# Mutating a minibinder against a bacterial YolD-like protein

The surface this minibinder covers on a bacterial YolD-like protein is built from strands, a loop that joins two of them, and a stretch near the N-terminus. Phenylalanines and an isoleucine give it a greasy character, with acidic and basic side chains close by.

The target sequence: MNHTNIPRGRGMVKFSPFSAMPEQFEGINQIIQEQLKVEKPVLDEQQIEEIGRTLNEALHTKQEVNLWYYKDGCIYHEIMDIQKIDLFKKTIITTDAFRFQNKFDLDDIVDCKLHN

The starting binder, a helical design of 78 residues: QEEALAEILQRKPSFARQMRFTRENYPEFQGLSEAELLEPFVEEYRYRMRRQRAENGEGGGEEQERLLRLAERALRQQ

Here is the predicted structure of the unmutated complex.
């Protein structure tokens, strides 16, 4: 039924602003983040192939994607432009909404869908 | 009052789309205006600027720094 690789509950997916918490609140943030952490999703071969096709389509058509990626026990969700796909190194280069480049290991990508 | 925020949204269509997406898809942000979302977005902008400088040195980023200053001014005007 669900075609998403994301664990249930929108509280399990974070928008990036939470990554900017000041250092002086680190103790409280650590407790909250431990309660929100999830295991890295395990993708089957079909899911991995679908992500690869979507990334490739976005690259060649210059369409934005919704990217879900795993980092430090959390799944994040961002709008990205795909700049480069390196299948040998298993990495991608993206540009985020703030115009900064990001590098991701393909193994850390949980889901990818074209953004309309 | 809203001049700096309006300028950011006009000059950064992907930024405006990310704000709209956030309000539409995340309950914790659903009731917030663009003005109320500005503070967390400015904080994220600062974080990404610091990260880029740590990874790539201080070269480049003058446009991003100027836009960050504009966003910070907009935040103070609220």

All structures and binding outcomes here are computed predictions, and none comes from an experiment. Each mutant is made from the parent sequence, meaning the best design so far, and is compared with it.

## 1. E65Q

Binder E65 sits in helix 4 and has no lasting contact with the target. Swapping its acid for an amide is predicted to be tolerated, with no clear gain.

Q65 also stays out of the interface, which probably explains why the charge matters so little. The parent sequence is unchanged.

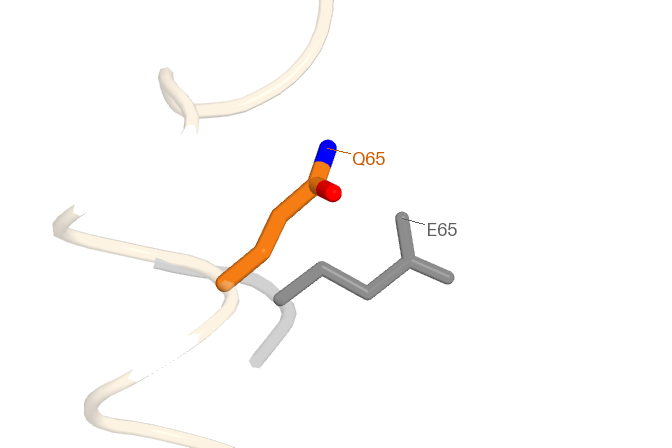
E65Q, with the old side chain in gray and the new one in orange; target residues, blue in the close-ups, are too distant to appear here. These views use one predicted model apiece and draw its polar contacts as dashes; a bond that most other predictions lack is treated as absent in the text.

## 2. F21N+R48M

Binder F21, in helix 2, rests on target H77 and I79. Binder R48, in helix 3, forms salt bridges with target E78 and D96, hydrogen bonds to S16 and lies against F98 and F100. This pair of mutations is predicted to weaken binding.

The model cannot place the mutant reliably, and it is dropped. Asparagine offers less hydrophobic surface and methionine cannot form salt bridges, so either could be responsible.

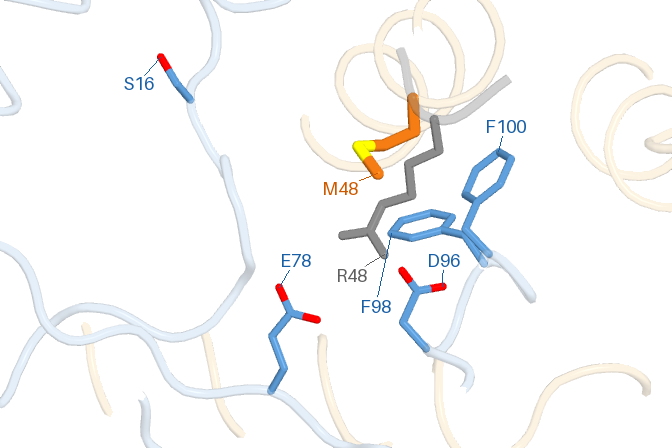
R48M beside target S16, E78, D96, F98 and F100.

## 3. F41M

In helix 3, binder F41 meets the rings of target F15 and F98. With methionine here, the design is about as likely to bind, by the model.

M41 keeps the contact with target F98 and lets go of F15, suggesting that a flexible hydrophobic chain can stand in for the ring. The parent sequence retains F41.

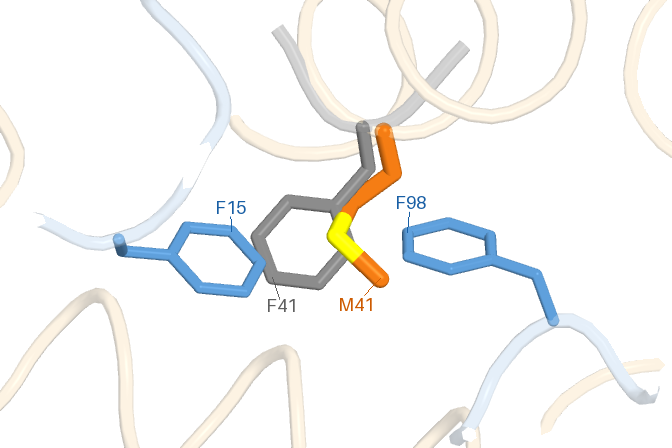
F41M with target F15 and F98.

## 4. S14L

Binder S14, in helix 2, touches target A97 and hydrogen bonds to its backbone. Leucine is expected to enhance affinity, and this mutant becomes the parent sequence.

L14 gives up the hydrogen bond but spreads across target I79, D96 and A97. Burying more hydrophobic surface probably outweighs the lost bond. Among other changes, binder K12 no longer sits against the similarly charged target R99, and binder Y45 gains a hydrogen bond to the backbone of target F98.

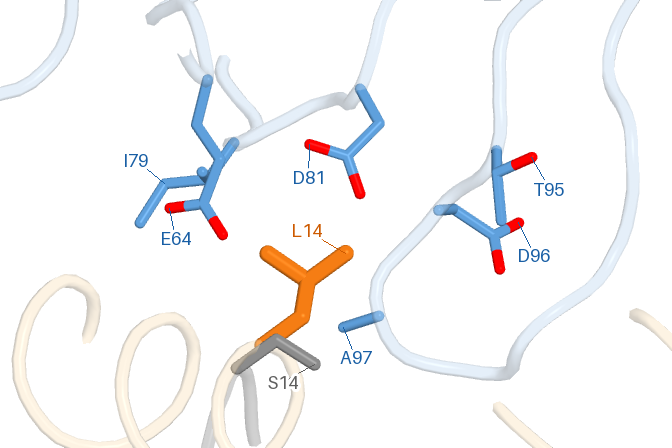
S14L among target residues including I79, D96 and A97.

## 5. F15H+Y26I

Binder F15, in helix 2, leans on target F98, while binder Y26, in a loop, covers target F15, S16 and P17. Together, the mutations are expected to hurt.

The binder shifts on the target. Its H15 finds no stable partner, and its I26 only grazes target F15. Lost aromatic packing is a plausible cause, though the two effects cannot be separated. Neither mutation is kept.

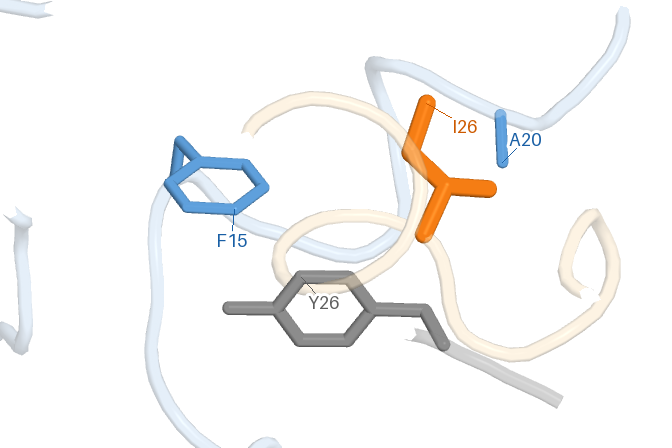
Y26I near target F15 and A20, with the old binder overlaid on the new pose.

## 6. F41R+L67M

In the current parent sequence, binder F41 contacts target F18 and F98, and binder L67 reaches that same F98 from helix 4. The mutant is far less likely to bind, by the model, and is discarded.

No dependable complex emerges. Putting a charge among phenylalanines looks more disruptive than exchanging leucine for methionine, but neither mutation is tested alone.

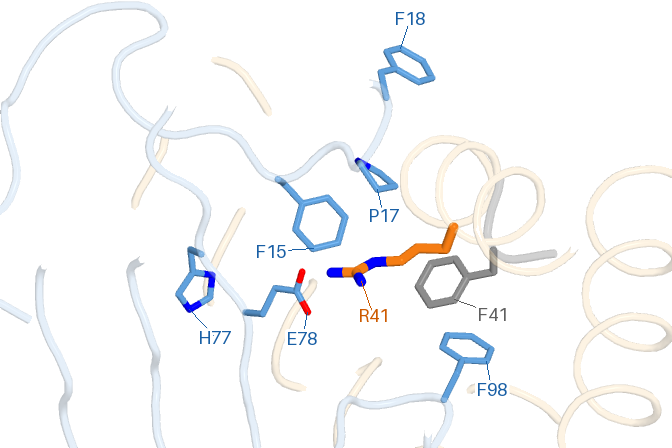
F41R and its target surroundings, including F15, F18 and F98.

## 7. Q64P

Binder Q64, in helix 4, lies against target R99 and F100 and hydrogen bonds to the R99 backbone. Proline is expected to reduce affinity in this parent sequence, so Q64 stays.

P64 touches the same residues but cannot make the hydrogen bond. Farther away, binder T22 loses target F18, and binder E44 loses its hydrogen bond to the backbone of target A20. The cost may therefore depend on how the rest of the interface settles.

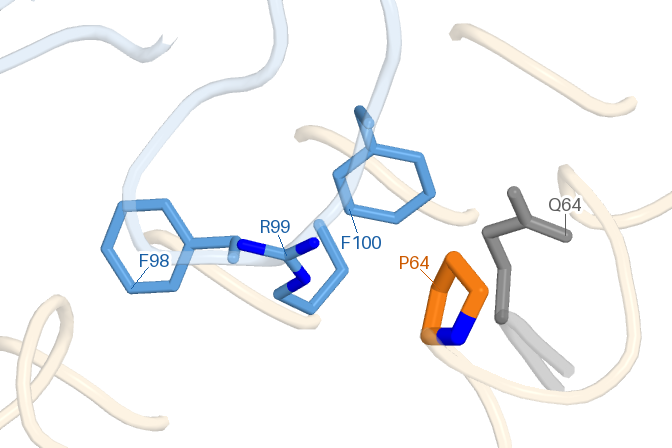
Q64P next to target F98, R99 and F100.

## 8. Y47L

From helix 3, binder Y47 rests on target S19 and A20. Replacing it with leucine is predicted to be damaging.

L47 reaches only target S19, and binder T22 and Y26 lose contacts around target S16 and P17. The larger ring may help hold this stretch of the target against the binder. The parent sequence keeps its tyrosine.

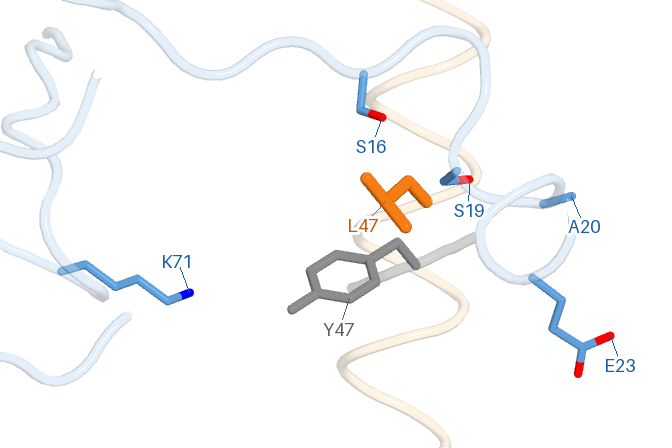
Y47L with target S16, S19, A20, E23 and K71.

## 9. F41W+E44F

Binder F41 and E44, a turn apart in helix 3, both touch target F18 and F98. E44 also contacts target S19 and hydrogen bonds to the backbone of S19 and A20. The double mutation is predicted to weaken binding severely and is not carried forward.

The model finds no convincing placement. Two bulkier side chains may crowd the site, and phenylalanine cannot replace the glutamate's hydrogen bonds.

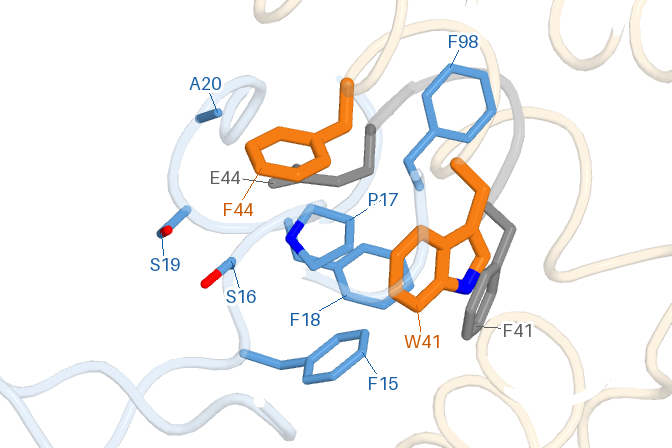
F41W+E44F among target residues including F18, S19, A20 and F98.

## 10. F21L+Y45L

Binder F21 lies across the target's strand residues N66, H77 and I79. Binder Y45, in helix 3, contacts target F98 and F100 and hydrogen bonds to the F98 backbone. The two leucines are predicted to be advantageous, and both enter the parent sequence.

L21 still covers target H77 and I79, and L45 still meets target F98 and F100, without the hydrogen bond. Binder N25 gains a hydrogen bond to target H77, while binder E44 and R51 lose theirs to target A20 and N102. Smaller hydrophobic side chains may let the helices seat better, though this mutant cannot show which leucine matters.

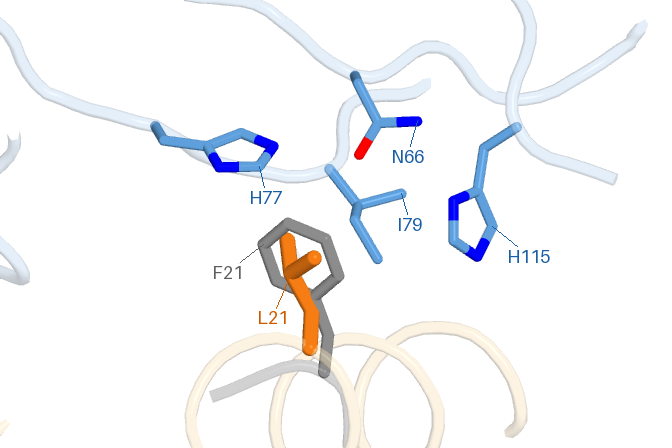
F21L against target N66, H77, I79 and H115.

## 11. R17Q

Binder R17, in helix 2, forms a salt bridge with target E64. Glutamine is expected to leave affinity about where it is.

Q17 hydrogen bonds to target H115 instead, and binder R51 regains its bond to target N102. These polar contacts may offset the missing salt bridge. The parent sequence stays as it is.

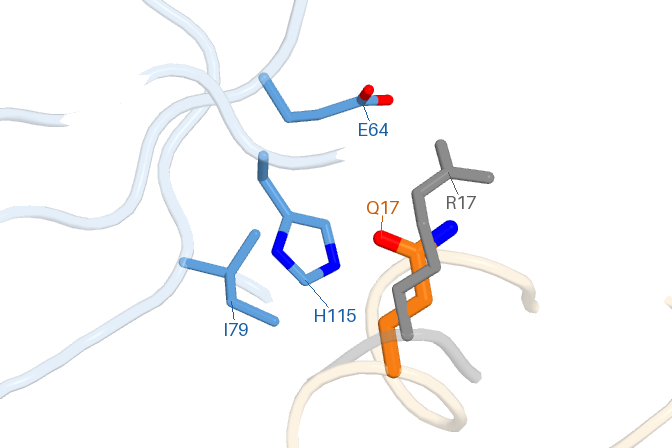
R17Q near target E64, I79 and H115.

## 12. Q64P

With L21 and L45 now in the binder, Q64 still touches target R99 and F100 and hydrogen bonds to the R99 backbone. In this setting proline is predicted to strengthen binding, and it joins the parent sequence.

As in mutant 7, P64 keeps the packing and loses the hydrogen bond, but now nothing is lost elsewhere. The local contacts do not explain the gain. Proline's rigidity may be useful only when the neighboring helices accommodate it.

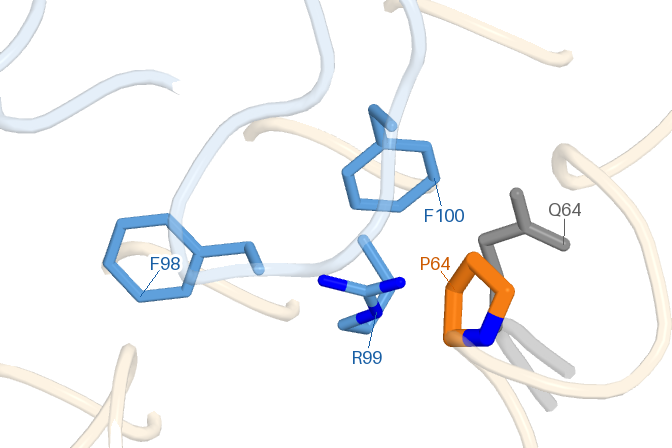
Q64P with target F98, R99 and F100.

## 13. E63D

Binder E63, in helix 4, lies along target R99 and forms a salt bridge with it. Shortening it to aspartate is predicted to be tolerated, without a clear benefit.

D63 still touches the arginine but loses the salt bridge, which suggests that this pairing adds little. E63 is retained.

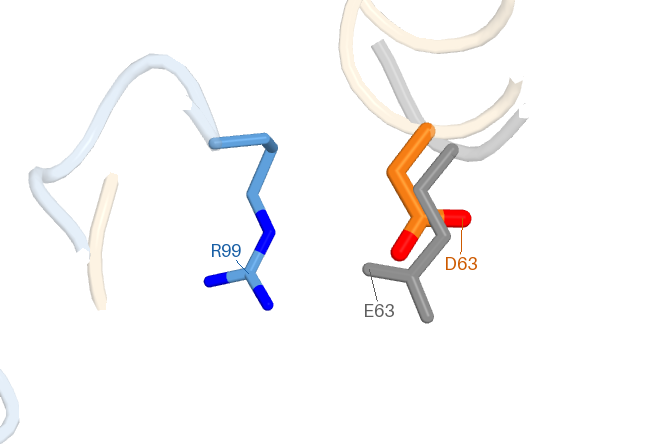
E63D beside target R99.

## 14. L45Y

Binder L45 contacts target F98 in the current parent sequence. Restoring the original tyrosine is expected to reduce affinity, so leucine stays.

Y45 touches target F98 and F100 and recovers its hydrogen bond to the F98 backbone, so lost contacts cannot explain the result. Perhaps the ring fits less comfortably, or its hydroxyl is costly to bury. This single mutation does suggest that Y45L contributes to the gain in mutant 10.

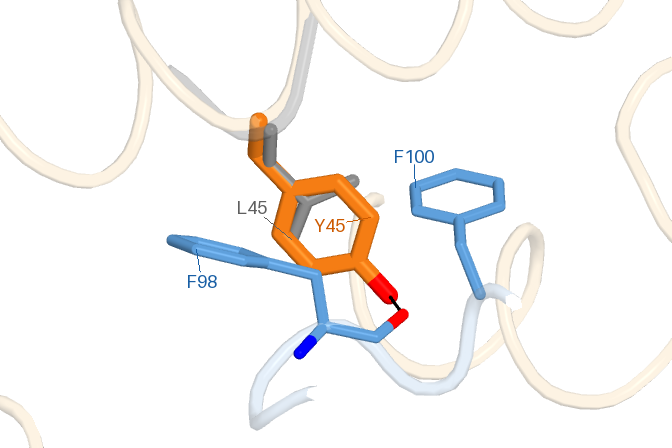
L45Y at target F98 and F100, with the old binder overlaid on the new pose.

## 15. F15R+E44K

Binder F15 and E44 both touch target F98, and E44 also meets target F18 and hydrogen bonds to the S19 backbone. Making both positions basic is predicted to be very damaging.

The mutant has no trustworthy modelled position on the target and is set aside. Likely reasons are the positive charges beside an aromatic patch and the loss of a hydrogen bond acceptor.

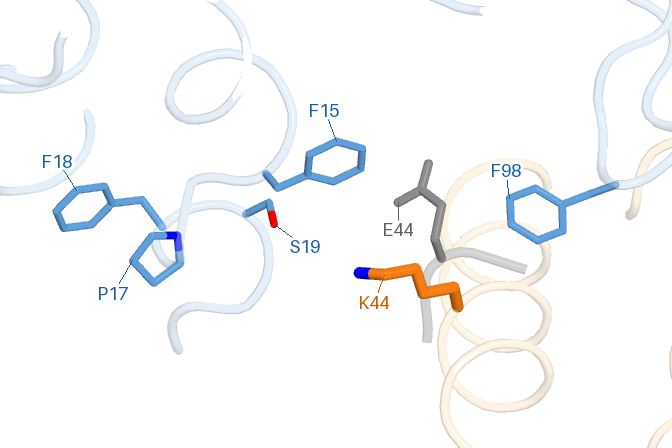
E44K with target F15, P17, F18, S19 and F98.

## 16. E44R

Here binder E44 changes alone, at its site against target F18, F98 and the S19 backbone. Arginine is expected to hurt a great deal, and the glutamate is kept.

R44 still touches both rings and hydrogen bonds to target S19. However, binder R48, one turn along, loses its salt bridge to target E78 and its contact with F98. Repulsion between the two arginines may push R48 out of place.

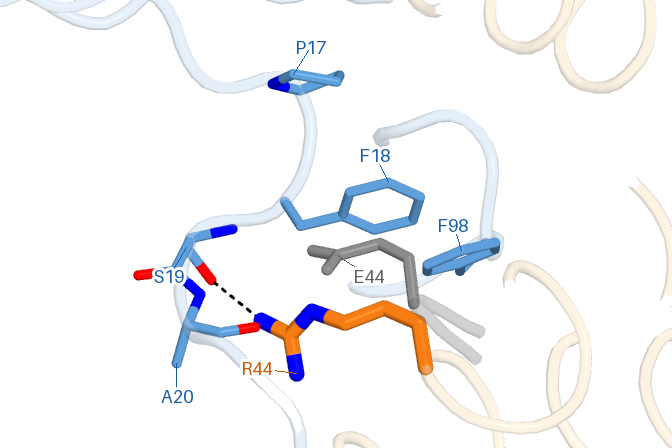
E44R among target P17, F18, S19, A20 and F98.

## 17. R17K+R51G

Binder R17 pairs with target E64, while binder R51, in helix 3, sits near the like charge of target K71. This mutant is more likely to bind, by the model, and both mutations are kept.

K17 preserves the salt bridge, G51 makes no lasting contact, and binder L21 now reaches target E78 too. Relief of repulsion near target K71 is a plausible reason, but the lysine could also contribute.

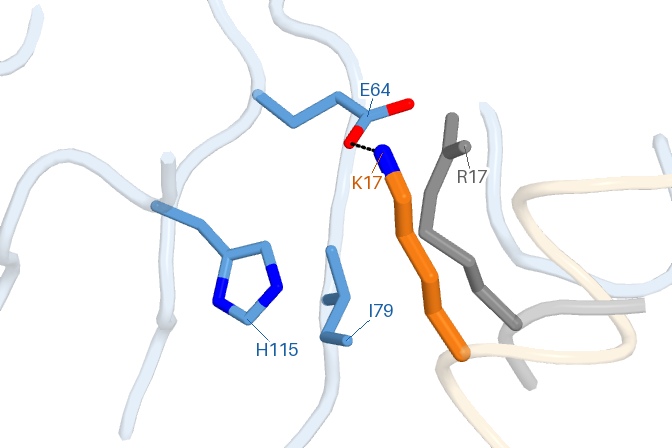
R17K near target E64, I79 and H115.

## What this target wants from a binder

The best design carries S14L+R17K+F21L+Y45L+R51G+Q64P. By the model, it is far more likely to bind than the starting design, and its interface is predicted with confidence.

Its sequence: QEEALAEILQRKPLFAKQMRLTRENYPEFQGLSEAELLEPFVEELRYRMRGQRAENGEGGGEEPERLLRLAERALRQQ

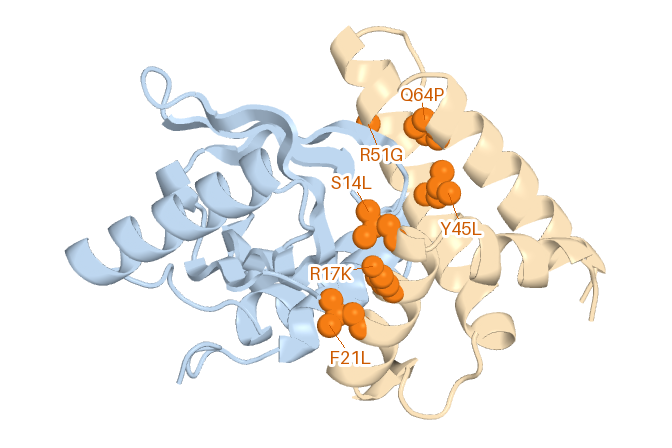
The whole final complex, with the target in pale blue, the binder in pale orange and side chains that differ from the start as orange spheres.

The predictions favor hydrophobic cover over two patches. Binder L14 and L21 flank target I79, while binder F15, F41, L45, M49 and L67 gather around target F98 and F100. Leucine is preferred to serine at binder position 14 and to tyrosine at 45, even at the price of a hydrogen bond. Position 47 does better with tyrosine than leucine, and 41 accepts phenylalanine or methionine. Proline at 64 is favored only with L21 and L45 in place.

Among the binder's charges, the predictions favor keeping E44, along with R48 facing target E78 and D96. The salt bridges from binder positions 17 and 63 appear dispensable, and removing the positive charge near target K71 may help. They argue most directly against arginine at 44. Paired mutations also warn against polar or basic residues at binder positions 15 and 41, and against extra bulk at 41 and 44 together.